Designing an antibody against a Mor transcription activator domain protein

How does an antibody grip a patch that is both oily and charged? This site, on a Mor transcription activator domain-containing protein from Prevotellaceae, mixes hydrophobic and aromatic side chains with lysines, an arginine and acidic loop residues. Covering nonpolar surface is generally favorable, but burying an unpaired charge is costly.

Target: MTIAEFLEKYEAVVKFMDDNHILTHDVKFVPLFNKAKEMIARGEKVAYVTSVLSDEYKITDRTVYALIKRLGTDLK

Starting antibody Fv: VH: QVQLLQSGAELVRPGASVTLSCKASGYLDGFHTIHWVKQTPVRGLDWIGAFIPVFNVAASNQKVKGRAILTADKSSSTAYMELRSLTSEDSAVYYCTRDNNEDGMDVWGTGTTVTVSS VL: DVLMTQTPLSLPVSLGGQASISCRSSQSLLGSDGNQYLEWYLQKPGQSPKLLIYKASNRFSGVPDRFSGSGSGTDFTLKISRVETEDLGVYYCFQNAGKVSTFGGGTKLEIK

This is the structural model for those sequences.
């Protein structure tokens, strides 16, 4: 299957992703978002949560903030 | 700077519900927490609950557990508290506040007076 | 829910004097990050409460250095040196160490 064949076959899904600014590379960070949500729900503080995830995923605190904000955006 | 604009005074009957609104007139990022605080002359300040919009996570104290529903509309930067099954004990001033997750509740609304009377 | 016990309930003080307010929690307020999640608020008559101290001992921006917070674990103190008329009102401690937060009962600071 070529990329063109994939995009044609799944055109409705791909258009939905484009319309909602969904980045395909963000799929690997969904566990980061879920862990942040779980830690916050049990009472951990944002600064601590951000530091833990920054260390775990080997990314900056700023990148953790950007990922959480983007992944927390409601679909249109 | 951020300001919190609260809805106007409410007069309600026992057993009814009320929904209070709290609109931010400024930028709030997704890590802000919105708290709701009750005030009466007898008990002073009483923390009701909080909501974190980015995670859609809420918590409330035991006194209002199950009666208070905390939500937000991110597109309008407005937080809501619905308080159900009202009694005279719910007559109070209700504040919303912003917690910036660094310094605590650094922005407070001016309060909404709720009066429950038959 | 964490019980917050605040003493005294009323605190008369002379202008220029010193005030000390105690706050005790039923559980430790130590967070996973090593911070003590205890805050102090002042509500002046006719106004919304204002943040004074966060993380037990940090003064919020604009708060004079005659306000100082201290304590750890379950026992916390707010001290006010050289009390001025603008300091009068009701002081509240507030724990924010977990998912459910709690105010103390309040301390009314007044001129004797």
């Amino acid at each position: 299957m070529t990329i063109a064949e994939f995009l044609e076959k799944y055109e409705a899904v791909v258009k939905f992703m484009d319309d909602n600014h969904i980045l395909t590379h963000d799929v690997k960070f969904v566990p980061l978002f879920n862990k942040a949500k779980e830690m916050i729900a049990r009472g951990e503080k944002v600064a601590y949560v951000t530091s833990v995830l920054s260390d775990e995923y080997k990314i900056t605190d700023r990148t953790v903030y950007a990922l959480i904000k983007r992944l927390g955006t409601d679909l249109k | 700077q951020v300001q919190l604009l609260q809805s106007g005074a409410e007069l309600v009957r026992p057993g009814a519900s009320v929904t209070l609104s709290c609109k931010a007139s400024g930028y709030l990022d997704g890590f802000h927490t919105i708290h709701w605080v009750k005030q009466t002359p007898v008990r002073g300040l009483d923390w009701i609950g909080a909501f974190i919009p980015v995670f859609n996570v809420a918590a409330s104290n035991q006194k209002v557990k199950g009666r208070a529903i905390l939500t937000a509309d991110k597109s309008s930067s407005t937080a809501y508290m619905e308080l159900r099954s009202l009694t005279s004990e719910d007559s109070a001033v209700y504040y919303c506040t912003r917690d910036n997750n660094e310094d605590g509740m650094d922005v407070w609304g001016t309060g909404t007076t709720v009066t429950v009377s038959s | 829910d964490v019980l917050m016990t605040q003493t005294p309930l009323s605190l008369p003080v002379s202008l220029g004097g010193q005030a000390s307010i105690s706050c005790r929690s039923s559980q430790s307020l130590l967070g996973s990050d090593g911070n003590q999640y205890l805050e102090w608020y002042l509500q002046k008559p006719g106004q919304s409460p204002k943040l004074l101290i966060y993380k037990a001992s940090n003064r919020f921006s604009g708060v004079p250095d005659r306000f100082s917070g201290s304590g750890s674990g379950t026992d916390f103190t707010l001290k006010i040196s050289r009390v001025e008329t603008e300091d009068l009102g009701v002081y509240y401690c507030f724990q924010n160490a977990g998912k459910v937060s709690t105010f103390g009962g309040g301390t009314k600071l007044e001129i004797k």

All structures and outcomes here are computed predictions, not measurements. Binder residues are marked HC (heavy chain) or LC (light chain) and numbered sequentially along each chain; unmarked residues are the target's. Each round mutates the baseline, the best design so far.

Round 1. HC Phe31 lies against Val46, Tyr65 and Ile68, HC Val57 against Lys37 and Ala41, and LC Asp33 against Tyr48. After changing HC phenylalanine 31 to aspartate, HC valine 57 to arginine and LC aspartate 33 to glutamate, is the binder predicted to bind more or less avidly?

Result: Far less avidly, it seems, and the baseline stays. No reliable binding position emerges. An acid on a hydrophobic patch and an arginine beside Lys37 are both plausible causes.

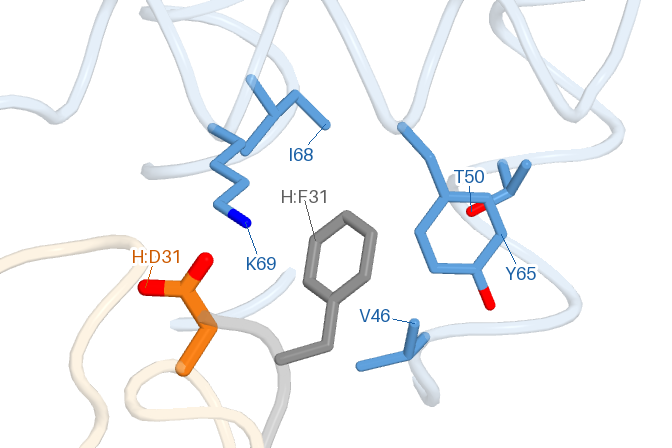
HC phenylalanine 31 to aspartate, overlaid on the earlier pose near Val46, Tyr65 and Ile68, with the old side chain gray, the new one orange and target residues blue. Throughout, dashed lines are the polar contacts of just the one model drawn; the text goes by what most predictions agree on, which may be fewer bonds.

Round 2. HC Tyr27, in CDR-H1, only grazes Lys69. Which direction does predicted affinity move with HC tyrosine 27 to serine?

Result: Essentially nowhere, so tyrosine stays. Serine makes no lasting contact, but there was apparently little to lose.

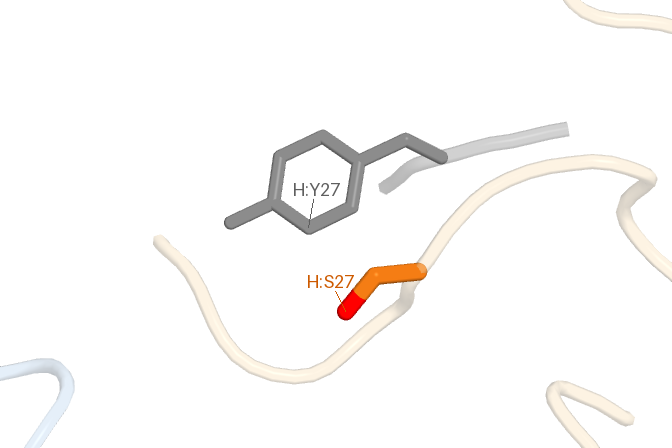
HC tyrosine 27 to serine, with the old binder overlaid on the new pose and no target residue close enough to draw.

Round 3. HC Phe31 covers Val46, Tyr65 and Ile68, while LC Tyr37 leans on Lys45. Weaker or stronger in the model: the binder with HC phenylalanine 31 to histidine and LC tyrosine 37 to phenylalanine?

Result: Neither, and neither is kept. The histidine holds only Tyr65, and the phenylalanine still meets Lys45. Keeping a ring at both positions may limit the disturbance.

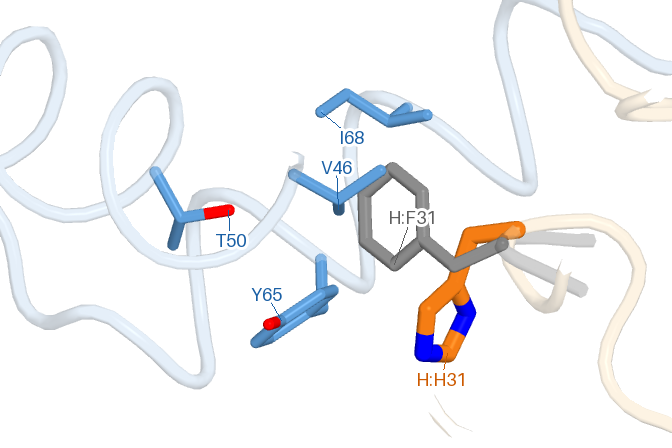
HC phenylalanine 31 to histidine, with Val46, Tyr65 and Ile68.

Round 4. LC Asp33 touches Tyr48, LC Tyr37 touches Lys45, and LC Asn96 hydrogen-bonds to Lys45. After changing LC aspartate 33 to asparagine, LC tyrosine 37 to glutamate and LC asparagine 96 to serine, is predicted binding more or less avid?

Result: Less avid, so the baseline stands. LC Asn33 leaves Tyr48, LC Glu37 finds no steady partner, and LC Ser96 keeps only a backbone bond with Lys45. The hydrogen bonds from LC Ser32 to Glu44 and HC Phe55 to Lys37 also vanish, suggesting a general loosening.

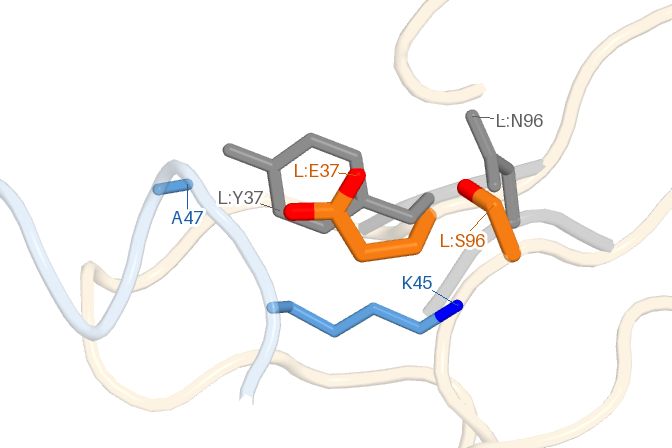
LC asparagine 96 to serine and LC tyrosine 37 to glutamate near Lys45 and Ala47, with the old binder overlaid on the new pose.

Round 5. HC Glu102 has no steady target contact, LC Tyr37 rests on Lys45, and LC Lys99 skims Ala41, Arg42 and Gly43. Which way does computed affinity move with HC glutamate 102 to aspartate, LC tyrosine 37 to glutamate and LC lysine 99 to serine?

Result: Upward, and all three enter the baseline. The mutated positions keep much the same contacts, and HC Phe31 gains Lys69. Removing a positive charge near Arg42 and adding a negative one beside Lys45 may help, though no salt bridge appears there and no mutation is tested alone.

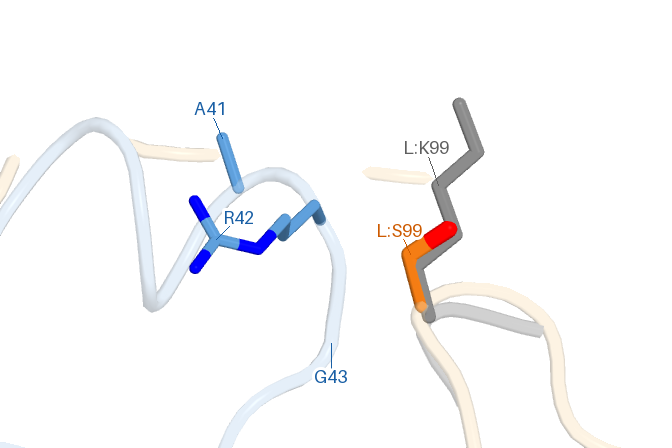
LC lysine 99 to serine, with Ala41, Arg42 and Gly43.

Round 6. HC Gly30 makes no lasting target contact, and LC Asp33 sits against Tyr48. Predicted weaker or stronger: the binder with HC glycine 30 to valine and LC aspartate 33 to serine?

Result: Stronger, and both are carried forward. The valine brushes Lys69, and the serine retains Tyr48. Valine might stiffen CDR-H1, or serine might spare the cost of partly burying an acid; the contacts do not settle it.

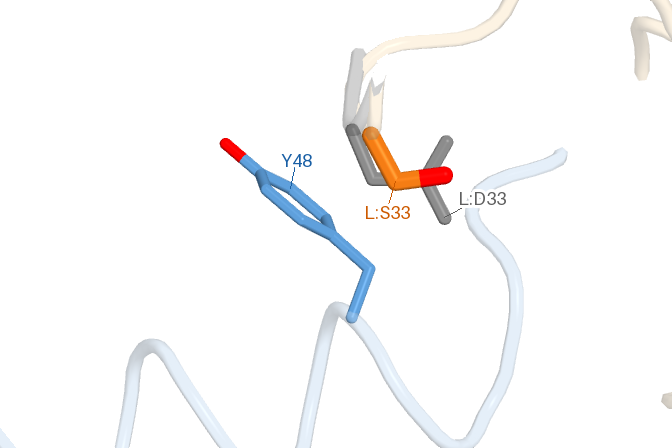
LC aspartate 33 to serine, with Tyr48.

Round 7. HC Thr33, in CDR-H1, has no steady partner on the target. After HC threonine 33 to tryptophan, is modelled binding more or less avid?

Result: More avid, and tryptophan joins the baseline. Its large ring reaches Ile40, probably burying hydrophobic surface that threonine is too short to cover.

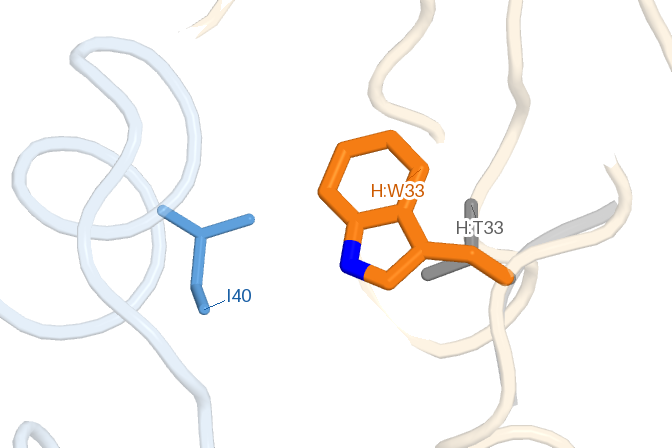
HC threonine 33 to tryptophan, with Ile40.

Round 8. In CDR-H2, HC Ile52 grazes Ile40 and Val46, and HC Val57 meets Lys37 and Ala41. Where does predicted affinity go with HC isoleucine 52 to valine and HC valine 57 to isoleucine?

Result: Downward, so both are dropped. HC Ile57 keeps the same partners, HC Val52 no longer reaches Val46, and HC Phe31 trades Lys69 for Val46. The fit here may be sensitive to a single carbon.

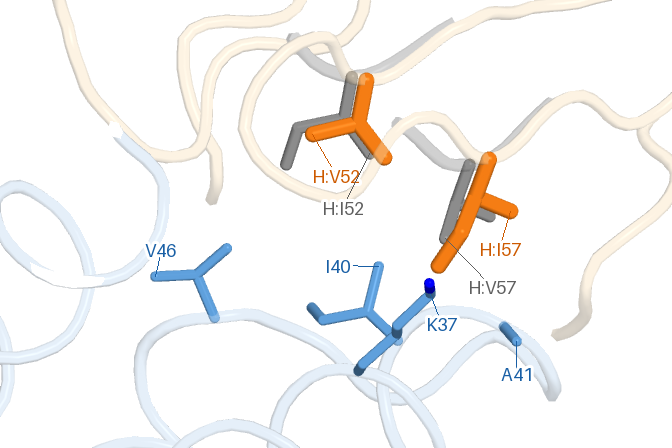
HC valine 57 to isoleucine and HC isoleucine 52 to valine, with Lys37, Ile40, Ala41 and Val46.

Round 9. HC Phe31 now contacts Tyr65, Ile68 and Lys69, while HC Ile52 lightly touches Ile40 and Val46. Weaker or stronger, as computed: the binder with HC phenylalanine 31 to tyrosine and HC isoleucine 52 to valine?

Result: Weaker, and the baseline holds. The tyrosine exchanges Lys69 for Val46, the valine settles against Ile40, and a hydrogen bond that HC Tyr27 makes to Lys69 in the baseline is lost. HC Val52 is common to this setback and the previous one, making it a suspect, though it is never isolated.

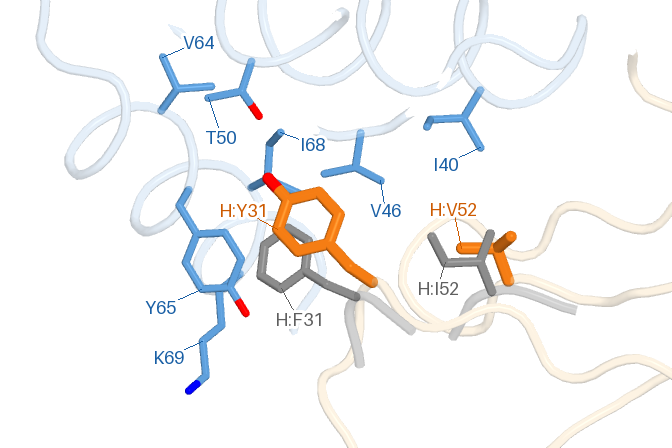
HC phenylalanine 31 to tyrosine and HC isoleucine 52 to valine, with Ile40, Val46, Tyr65, Ile68 and Lys69.

Round 10. LC Gly98, in CDR-L3, just reaches Gly43. After LC glycine 98 to threonine, is the binder expected to bind more or less avidly?

Result: Apparently neither, so glycine remains. Threonine makes the same glancing contact and seems to add nothing useful.

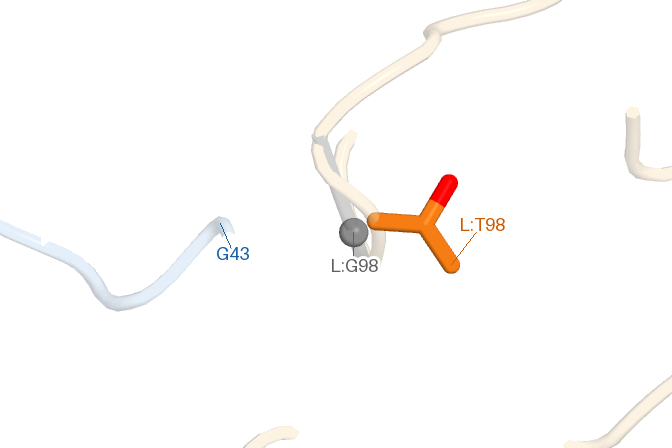
LC glycine 98 to threonine, with Gly43.

Round 11. LC Ser32 hydrogen-bonds to Glu44 and lies against Tyr48. Which direction does modelled affinity move with LC serine 32 to threonine?

Result: It stays about level, and serine is retained. Threonine preserves both interactions and adds some packing against Glu44, so the shared hydroxyl probably matters more than the extra methyl.

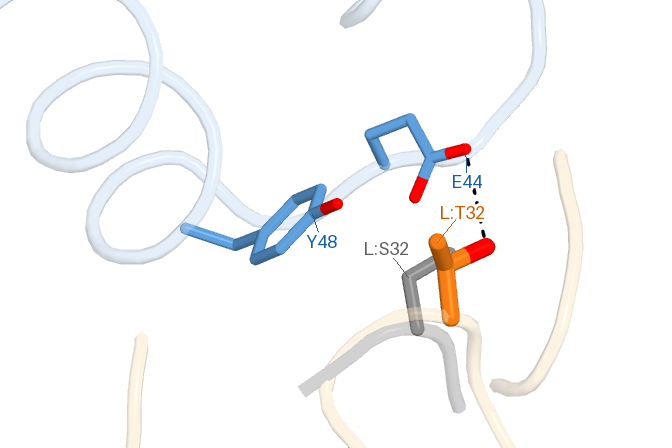
LC serine 32 to threonine, with Glu44 and Tyr48.

Round 12. HC Phe55 nestles among Phe33, Ala36, Lys37, Ile40 and Ile68, with a backbone hydrogen bond to Lys37. Predicted weaker or stronger: the binder with HC phenylalanine 55 to leucine?

Result: Weaker, so phenylalanine stays. Leucine reaches the same neighbors but loses the hydrogen bond. The broad aromatic ring likely fills this pocket better and holds the backbone in place.

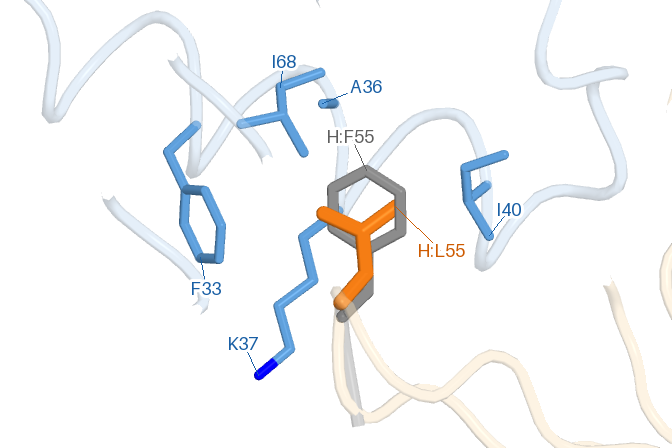
HC phenylalanine 55 to leucine, with Phe33, Ala36, Lys37, Ile40 and Ile68.

Round 13. HC Val57 touches Lys37 and Ala41, and LC Gly98 skims Gly43. After HC valine 57 to histidine and LC glycine 98 to proline, is computed binding more or less avid?

Result: Less avid, and both are discarded. Histidine loses Lys37, proline loses Gly43, and HC Asn101 comes off Val46. New bonds from HC Asp29 to Tyr65 and Lys69 do not compensate. Histidine may fit poorly, or proline may distort CDR-L3.

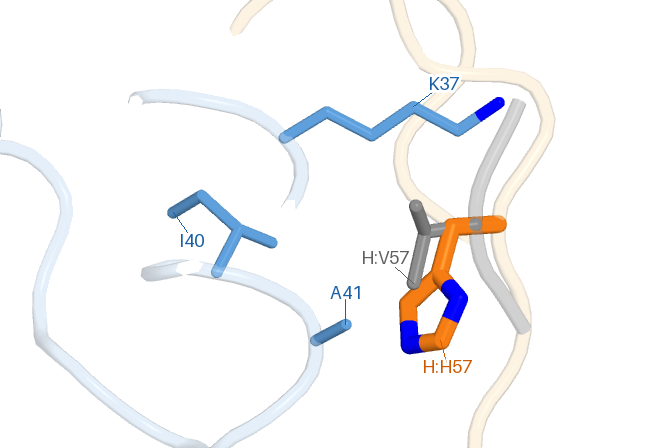
HC valine 57 to histidine, with Lys37, Ile40 and Ala41.

Round 14. HC Val54 rests on Ile68, LC Gly98 grazes Gly43, and LC Ser99 brushes Ala41, Arg42 and Gly43. Which way does predicted affinity move with HC valine 54 to glutamate, LC glycine 98 to threonine and LC serine 99 to glutamine?

Result: Sharply downward, leaving the baseline as it is. The binder shifts, the glutamate abandons Ile68, and HC Tyr27 and HC Phe31 lose Lys69, although the glutamine bonds to the Ala41 backbone. LC Thr98 was harmless alone, so a charge beside hydrophobic Ile68 is the leading suspect, with glutamine not excluded.

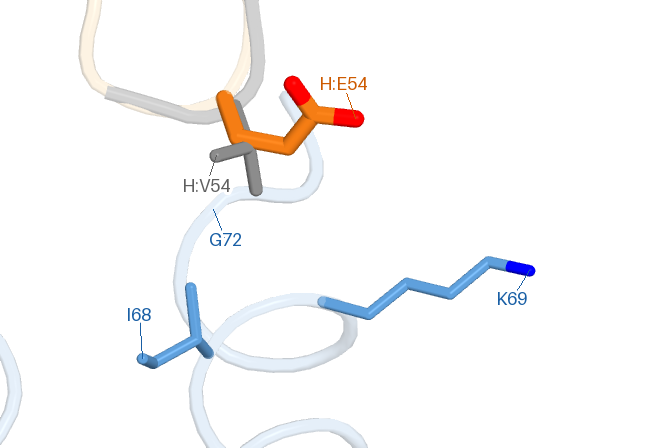
HC valine 54 to glutamate, with Ile68, Lys69 and Gly72.

Round 15. LC Gly31, in CDR-L1, makes no sustained target contact. Weaker or stronger in the model: the binder with LC glycine 31 to serine?

Result: Neither, and glycine stays. Serine also remains clear of the target, which likely explains the indifference.

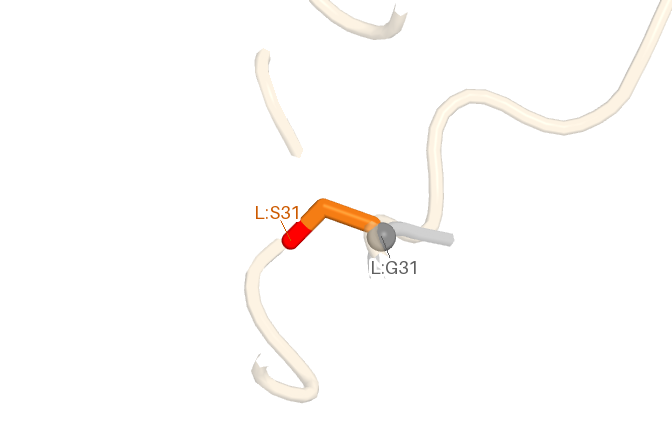
LC glycine 31 to serine, with no target residue close enough to draw.

Round 16. LC Ser33 touches Tyr48, and LC Ser99 skims Ala41, Arg42 and Gly43. After LC serine 33 to tyrosine and LC serine 99 to threonine, is predicted binding more or less avid?

Result: It looks unchanged, so both serines remain. Tyrosine spans Ala47 and Tyr48, threonine presses against Arg42, and LC Asn96 regains a hydrogen bond to Lys45. More contact brings no evident gain, perhaps because this edge is exposed to water.

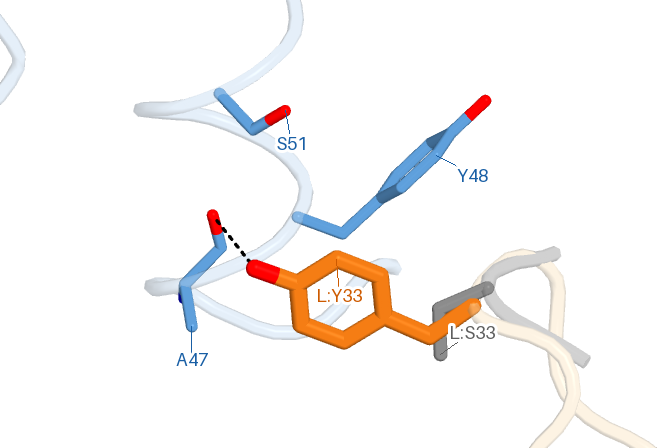
LC serine 33 to tyrosine, with Ala47, Tyr48 and Ser51.

Round 17. LC Ser32 bonds to Glu44 and contacts Tyr48. Where does computed affinity go with LC serine 32 to histidine?

Result: Nowhere much, and serine stays. Histidine also bonds to Glu44 and meets Tyr48, suggesting that hydrogen-bond donors of different sizes serve equally.

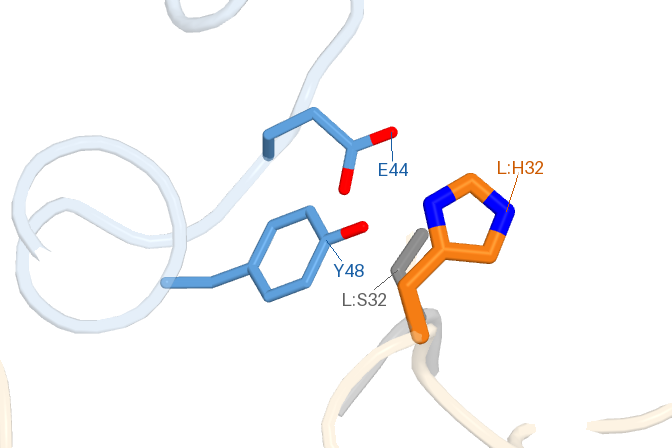
LC serine 32 to histidine, with Glu44 and Tyr48.

The best design is the baseline from round 7, predicted to bind far better than the start, with a confidently modelled interface. It carries HC Val30, HC Trp33, HC Asp102, LC Ser33, LC Glu37 and LC Ser99.

Final design: VH: QVQLLQSGAELVRPGASVTLSCKASGYLDVFHWIHWVKQTPVRGLDWIGAFIPVFNVAASNQKVKGRAILTADKSSSTAYMELRSLTSEDSAVYYCTRDNNDDGMDVWGTGTTVTVSS VL: DVLMTQTPLSLPVSLGGQASISCRSSQSLLGSSGNQELEWYLQKPGQSPKLLIYKASNRFSGVPDRFSGSGSGTDFTLKISRVETEDLGVYYCFQNAGSVSTFGGGTKLEIK

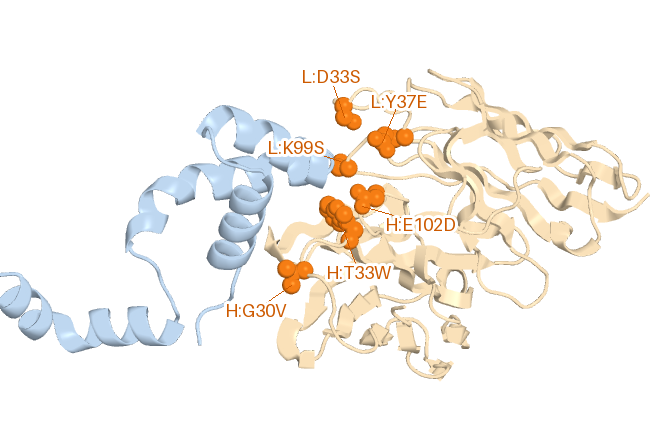
The whole final complex, with the target pale blue, the binder pale orange and side chains that differ from the start as orange spheres.

What does this target want? The predictions favor a hydrophobic heavy-chain core: aromatic HC Phe55 in the pocket around Phe33, Ile40 and Ile68, large HC Trp33 on Ile40, and a ring at HC 31 against Tyr65. Compact HC Val54 and HC Val57 flank the pocket, and HC Ile52 seems best left alone. Around this core, HC Tyr27 bonds to Lys69, HC Asn101 covers Val46, and framework HC Lys74 forms a salt bridge with Asp74.

On the light chain, the predictions favor a hydrogen-bond donor at LC 32 for Glu44, and are consistent with neutral residues at LC 33 and LC 99, and with LC Glu37 and LC Asn96 beside Lys45. They argue against leucine at HC 55 and, from combined mutations only, against charges at HC 31, HC 54 and HC 57. Extra bulk along the light-chain rim brings no predicted benefit.